Designing a minibinder against an RNA 2',3'-cyclic phosphodiesterase

The target was an RNA 2',3'-cyclic phosphodiesterase from a Planctomycetota bacterium. Its binding site spanned several strands and neighboring loops, where many arginines lay among aromatic, aliphatic and polar side chains.

The target sequence, possibly one domain of the protein, was: MTKRAIDRDHRSRQRPMRLFCALHPAIDEARTLLESLQALDPLPAHRRTPLEQVHMTVLFIGDVSTRDLDDVKRSVERAAMAVEPFSWQPDQIISMPRRGPVRTVAAVGPSSSALDELNRRLMQRLARRSNRRAFLPHMTLARLTPPQSGIAVDQPVSLGPYSFQSVQLMQSWLRPTGAEHQSVLEATLGG

The starting design, an 84-residue minibinder, was: MTEEEEVEEFNRKASEILDLIEDLVGETELLIALQEAPDQEDFLSDIAEIFKNPKYLIDEDEDDDIPSDEELEEAVKKIEKILK

The binder met the site with three helices and their adjoining loops. Each candidate was made by editing the best design so far, called the parent, and was compared with it. All structures and binding outcomes here were predictions from modeled interfaces, not measurements.

F10R, in the binder's first helix, gave a predicted poorer binder than the parent. Phe10 had rested against the target's Leu174, whereas the arginine only grazed the target's Pro176. The nearby salt bridge from binder Glu4 to target Arg175 also disappeared. A charged, flexible side chain was probably a poor substitute for a ring beside that leucine.

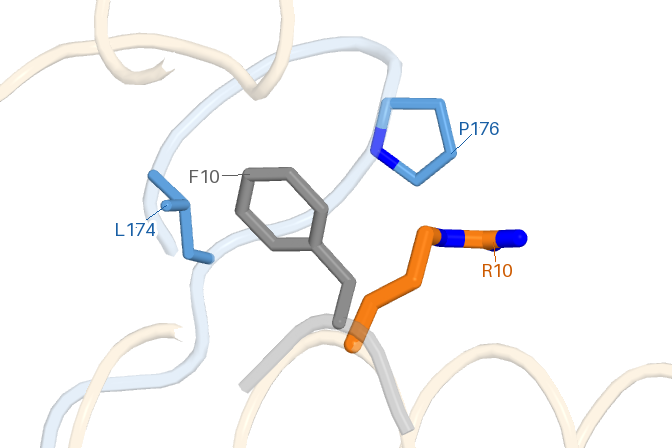
F10R near the target's Leu174 and Pro176, with the old side chain in gray, the new one in orange and target residues in blue. Here and below, any dashes link polar atoms that lie close in one sampled model; the text follows the consensus of the predictions, so the two can differ.

In the S15G, A37M and K55M variant, the predicted interaction was greatly weakened. In the parent, Ser15 had hydrogen-bonded to the target's Arg18 and Asp63, while loop residues Ala37 and Lys55 made only glancing contact. The candidate could not be placed reliably, so its contacts were unknown. Glycine removed a hydroxyl and may have loosened the first helix, but no edit could be blamed individually.

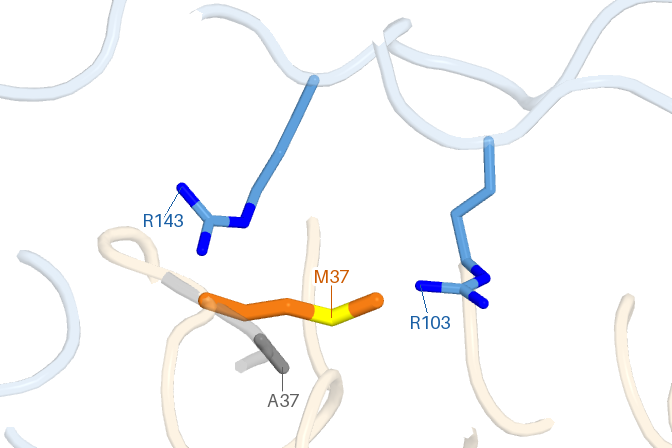
A37M beside the target's Arg103 and Arg143.

Once Y56P was made, the binder was expected to grip more loosely than the parent. Tyr56, in the loop after the third helix, had lain against the target's Gly100 and Pro101. The proline met the target's Arg133 instead, and the binder shifted, taking its Leu18 off the target's Phe60. The broad tyrosine ring may have helped hold the original orientation.

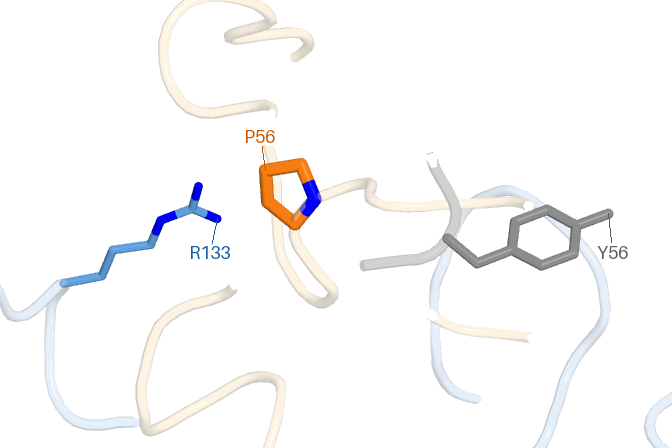
Y56P and the target's Arg133, with the old binder laid onto the new pose.

S15H, E29W and F43M together gave a predicted binder far poorer than the parent. Each helix had a contact residue replaced: Ser15 had bonded to the target's Arg18 and Asp63, Glu29 had paired with its Arg98, and Phe43 had leaned on its Leu174. No dependable pose emerged. Bulky rings at polar contacts were a plausible problem, as was losing the phenylalanine.

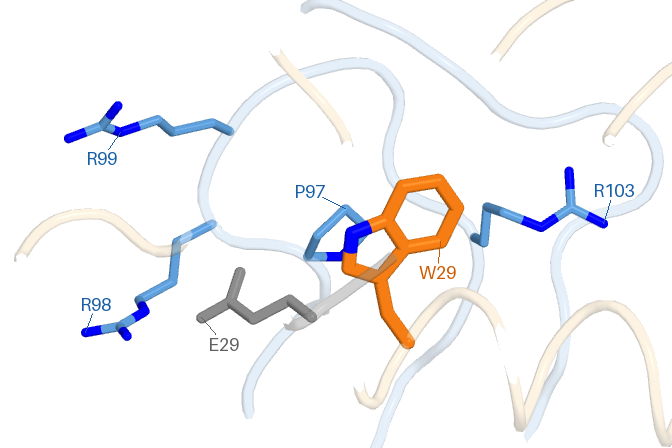
E29W among the target's Pro97, Arg98, Arg99 and Arg103.

In the D61E variant, the predicted interaction was strengthened. Loop residue Asp61 had made no lasting contact, while the longer glutamate just reached the target's Arg99. Elsewhere, binder Asp39 gained contact with the target's Thr177 and a hydrogen bond to its Gly178 backbone. Bringing negative charge nearer an arginine may have helped, though so light a touch hardly explained the gain. This candidate became the parent.

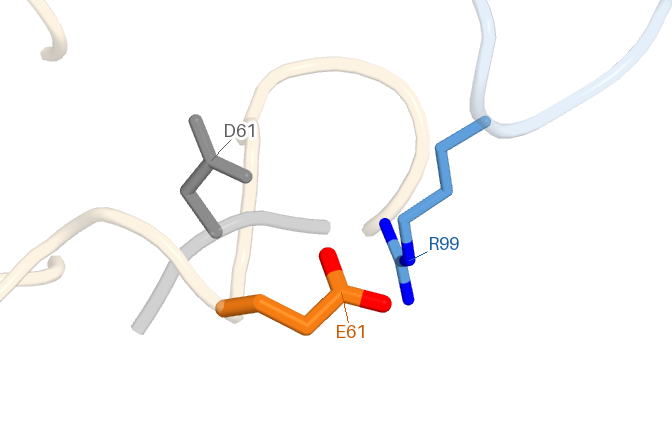
D61E beside the target's Arg99.

Once N11K, E22D and Q40V were made, the binder was expected to hold the target far more loosely. Asn11 and Gln40 had both hydrogen-bonded to the backbone of the target's Leu174, and Asn11 also to its Arg18. Binder Glu22 had paired with target Arg128. The new pose was too uncertain to read, but lysine may have been repelled by Arg18, and valine had no side-chain amide to offer.

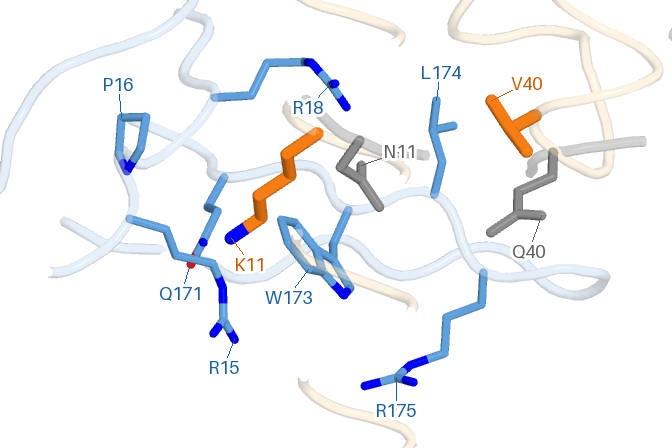
Q40V and N11K near the target's Arg18, Trp173, Leu174 and Arg175, with the variant laid onto the earlier design's pose.

L18W in the first helix left the binder predicted to be on par with the parent. The leucine had touched the target's Phe60, and tryptophan reached its Arg18 as well. Meanwhile, binder Glu22 and Asp23 lost salt bridges to target Arg128, and Glu22 paired with target Arg129 instead. Gains and losses may have canceled, and the edit was not kept.

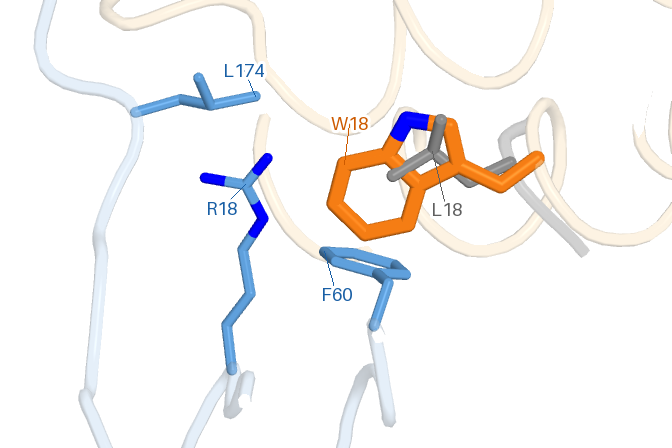
L18W with the target's Arg18, Phe60 and Leu174.

In the D19E, V25N and D39L variant, the modeled interaction was weakened. Glu19 still touched the target's Arg128 but lacked the aspartate's salt bridge, and binder position 25 made no stable contact either way. Leu39 lay against the target's Arg47 and Thr177, giving up Asp39's salt bridge to Arg47 and hydrogen bond to the target's Gly178 backbone. Together, these polar losses probably outweighed the new packing.

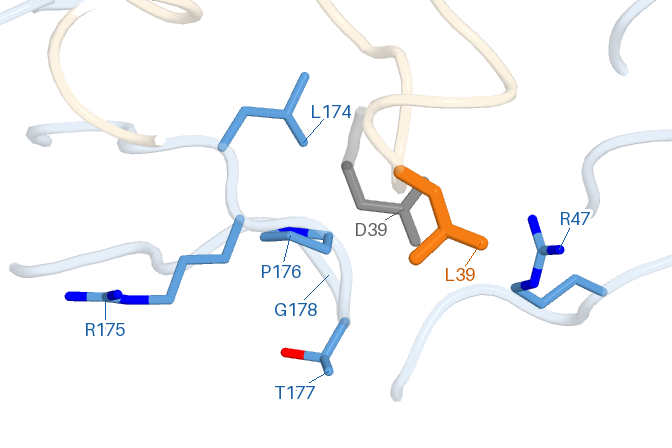
D39L near the target's Arg47, Thr177 and Gly178.

Once Q35M was made in the second helix, the predicted grip was far looser than the parent's. Gln35 had sat against the target's Phe60, and methionine added its Phe20, seemingly a good hydrophobic match. Farther away, however, binder Asp23 lost its salt bridge to target Arg128, and binder Glu29 its hydrogen bond to the target's Arg98 backbone. The local contacts did not explain so large a drop.

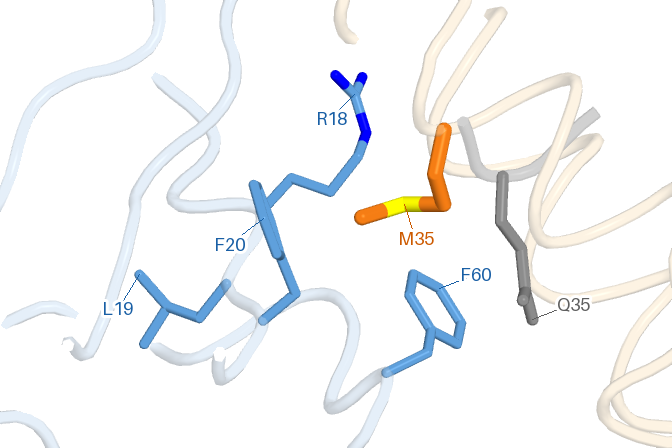
Q35M with the target's Arg18, Leu19, Phe20 and Phe60.

A14L in the first helix gave predicted binding level with the parent's. Alanine had only brushed the target's Arg18 and Leu174, and leucine settled against both. However, binder Phe10 lost its own contact with Leu174, suggesting that one hydrophobic contact had simply replaced another. The parent stayed.

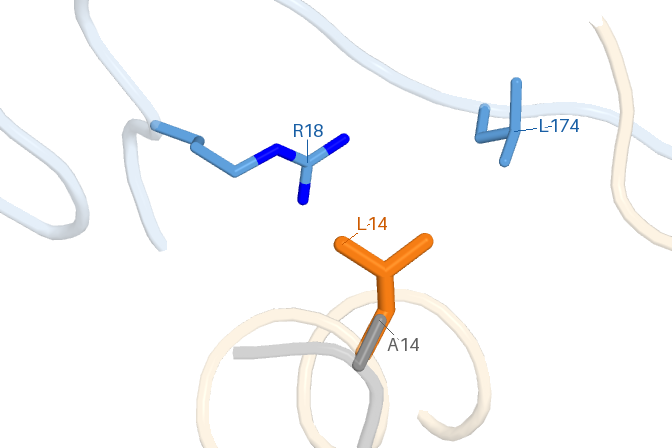
A14L beside the target's Arg18 and Leu174.

In the E8P, N11D and I32V variant, the computed interaction was much weaker. Pro8 lost the glutamate's contacts with the target's Arg15 and Trp173. Asp11 formed a salt bridge with target Arg18 and kept the bond to the target's Leu174 backbone, but no longer nestled against Trp173 and Leu174. Val32, like the isoleucine, only skimmed target His138. Proline may also have distorted the first helix, although its effect was not isolated.

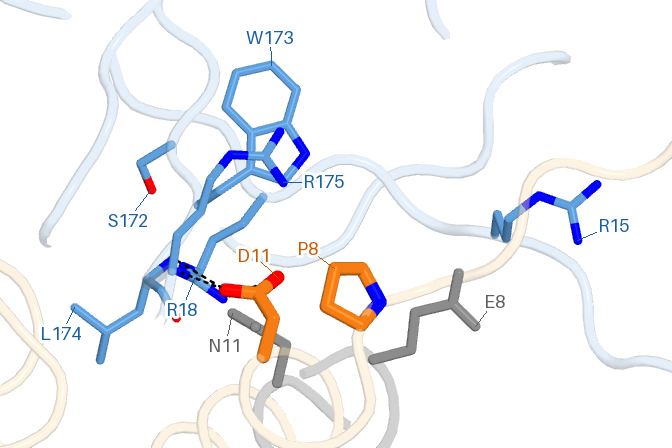
N11D and E8P near the target's Arg15, Arg18, Trp173 and Leu174.

Once L18I was made, the binder was expected to grip about as tightly as the parent. Isoleucine made only faint contact with the target's Arg18 and Phe60, while the backbone of binder Gln35 gained a hydrogen bond to Arg18. Alongside L18W, this suggested that the position tolerated quite different hydrophobic shapes. Leucine was retained.

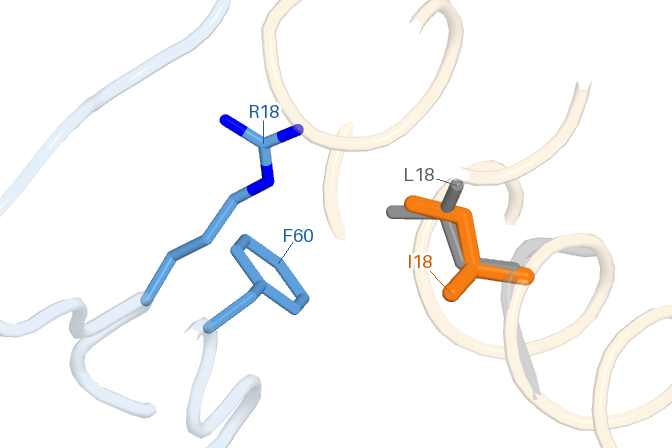
L18I beside the target's Arg18 and Phe60.

E62Q, in a binder loop, was predicted to be on par with the parent. Glu62 had formed a salt bridge with the target's Arg133, and the neutral glutamine found no regular partner. That pairing apparently contributed little, perhaps because water competed for the charges. The edit was not carried forward.

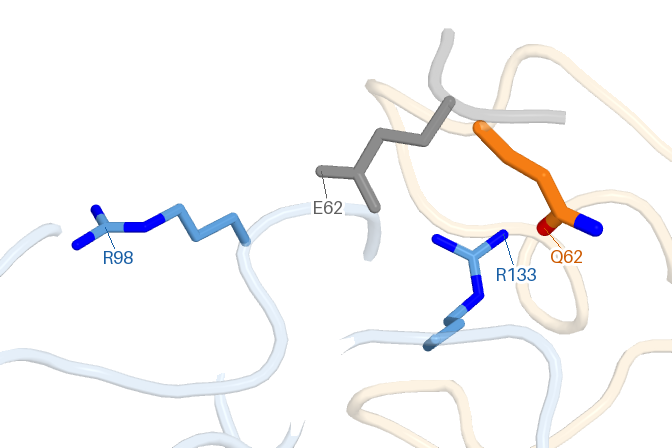
E62Q with the target's Arg98 and Arg133.

In the E4Q, F10W and I58L variant, the predicted interaction was sharply weakened. Gln4 lost the glutamate's salt bridge to the target's Arg175. Trp10 preserved the contact with target Leu174, and Leu58 kept a backbone hydrogen bond to target Arg99. Binder Asp23 also lost its pairing with target Arg128. The missing charge or larger ring may have unsettled the first helix, but their effects could not be separated.

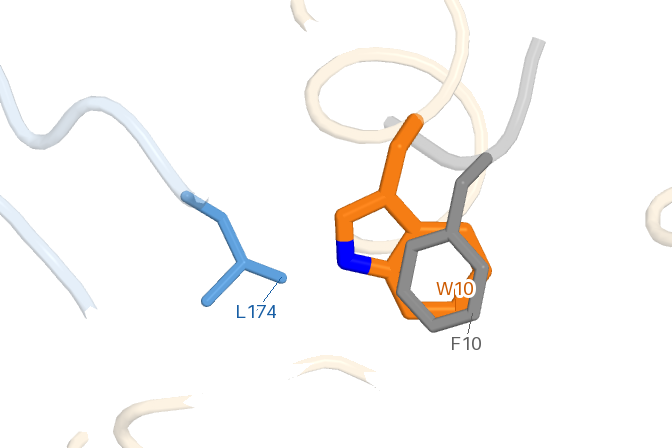
F10W beside the target's Leu174.

Once R12E, E27I and A33L were made, the binder was expected to grip more tightly than the parent. Arg12 had lacked a steady partner, whereas Glu12 lightly touched the target's Arg15. Ile27 exchanged a hydrogen bond to target Asn131 for packing against it. Leu33, in the second helix, kept alanine's contact with target Arg103 and added target Pro97, losing a backbone bond to target Arg143. Better charge matching and added nonpolar contact may have shared the credit, even though binder Asp39 lost its salt bridge to target Arg47. All three edits joined D61E in the new parent.

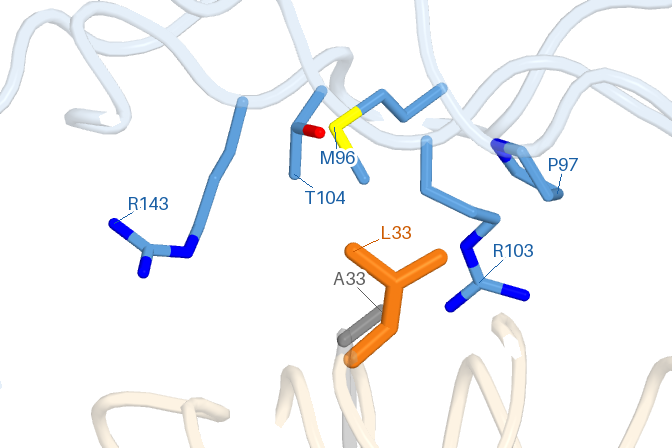
A33L among the target's Met96, Pro97, Arg103, Thr104 and Arg143.

L18W, T28E and E60D together gave a predicted binder much poorer than this parent. Trp18 stayed on the target's Phe60, Glu28 met its Ala134 where threonine had grazed its Arg133, and binder Asp60 remained marginal to target Arg99. Binder Asn11 and Ser15 both lost hydrogen bonding to target Arg18. Tryptophan had been tolerated alone in the previous parent, so the damage may have come from the other edits or the changed context.

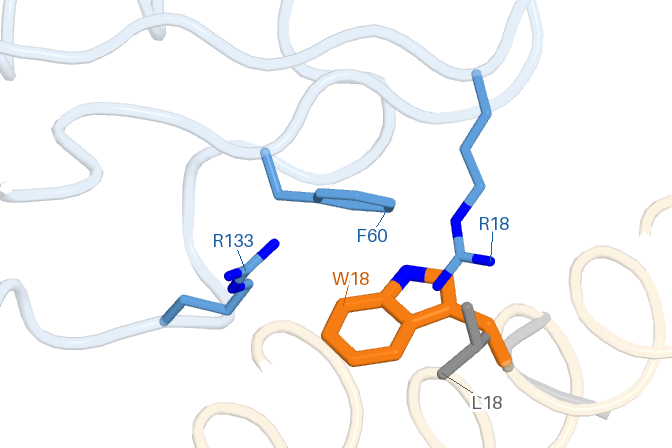
L18W with the target's Arg18, Phe60 and Arg133.

In the S15N, L18W and I66D variant, the modeled interaction was weakened. Asn15 touched the target's Asp63 but lacked serine's hydrogen bonds to it and to target Arg18. Trp18 still met target Phe60, and binder position 66 had no persistent contact before or after. Binder Asn11 also lost its bonds to Arg18, pointing to disruption of that polar network as a possible cause.

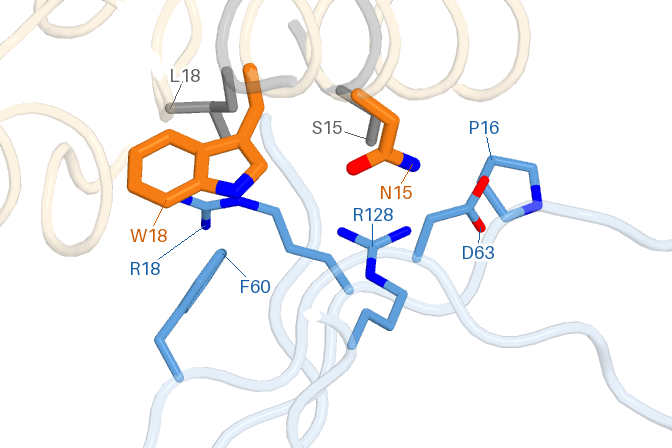
S15N and L18W near the target's Arg18, Phe60, Asp63 and Arg128.

The best design overall carried R12E, E27I, A33L and D61E. It was predicted to bind far better than the starting design, and its interface was modeled with confidence.

Its sequence was: MTEEEEVEEFNEKASEILDLIEDLVGITELLILLQEAPDQEDFLSDIAEIFKNPKYLIDEEEDDDIPSDEELEEAVKKIEKILK

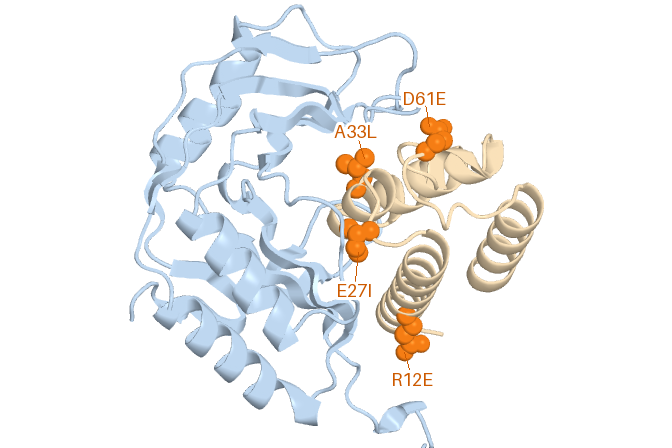
The final complex, with the target in pale blue, the binder in pale orange and side chains that differ from the start as orange spheres.

The predictions favored a binder with a precise polar core: Asn11 and a small hydroxyl at Ser15 facing the target's Arg18, and the amides of Asn11 and Gln40 bonding to its Leu174 backbone. Every candidate that changed these fared worse, though always with other edits present. Around that core, they favored phenylalanines at binder positions 10 and 43 against target Leu174, tyrosine at 56 against target Gly100 and Pro101, and glutamine at 35 beside target Phe60. Binder position 18 accepted several hydrophobic shapes as single edits, while aliphatic residues at 27 and 33 were favored as a group with glutamate at 12.

The target's arginines were best met by acidic side chains, including those at binder positions 4, 19, 22, 23, 42 and 46, with glutamate preferred to aspartate at 61. Not every salt bridge was needed, as E62Q showed. The predictions argued directly against arginine at 10, methionine at 35 and proline at 56, and more tentatively against glycine or proline in the first helix and leucine at 39. Extra packing was best avoided when it came at the expense of the hydrogen bonds around the target's Arg18.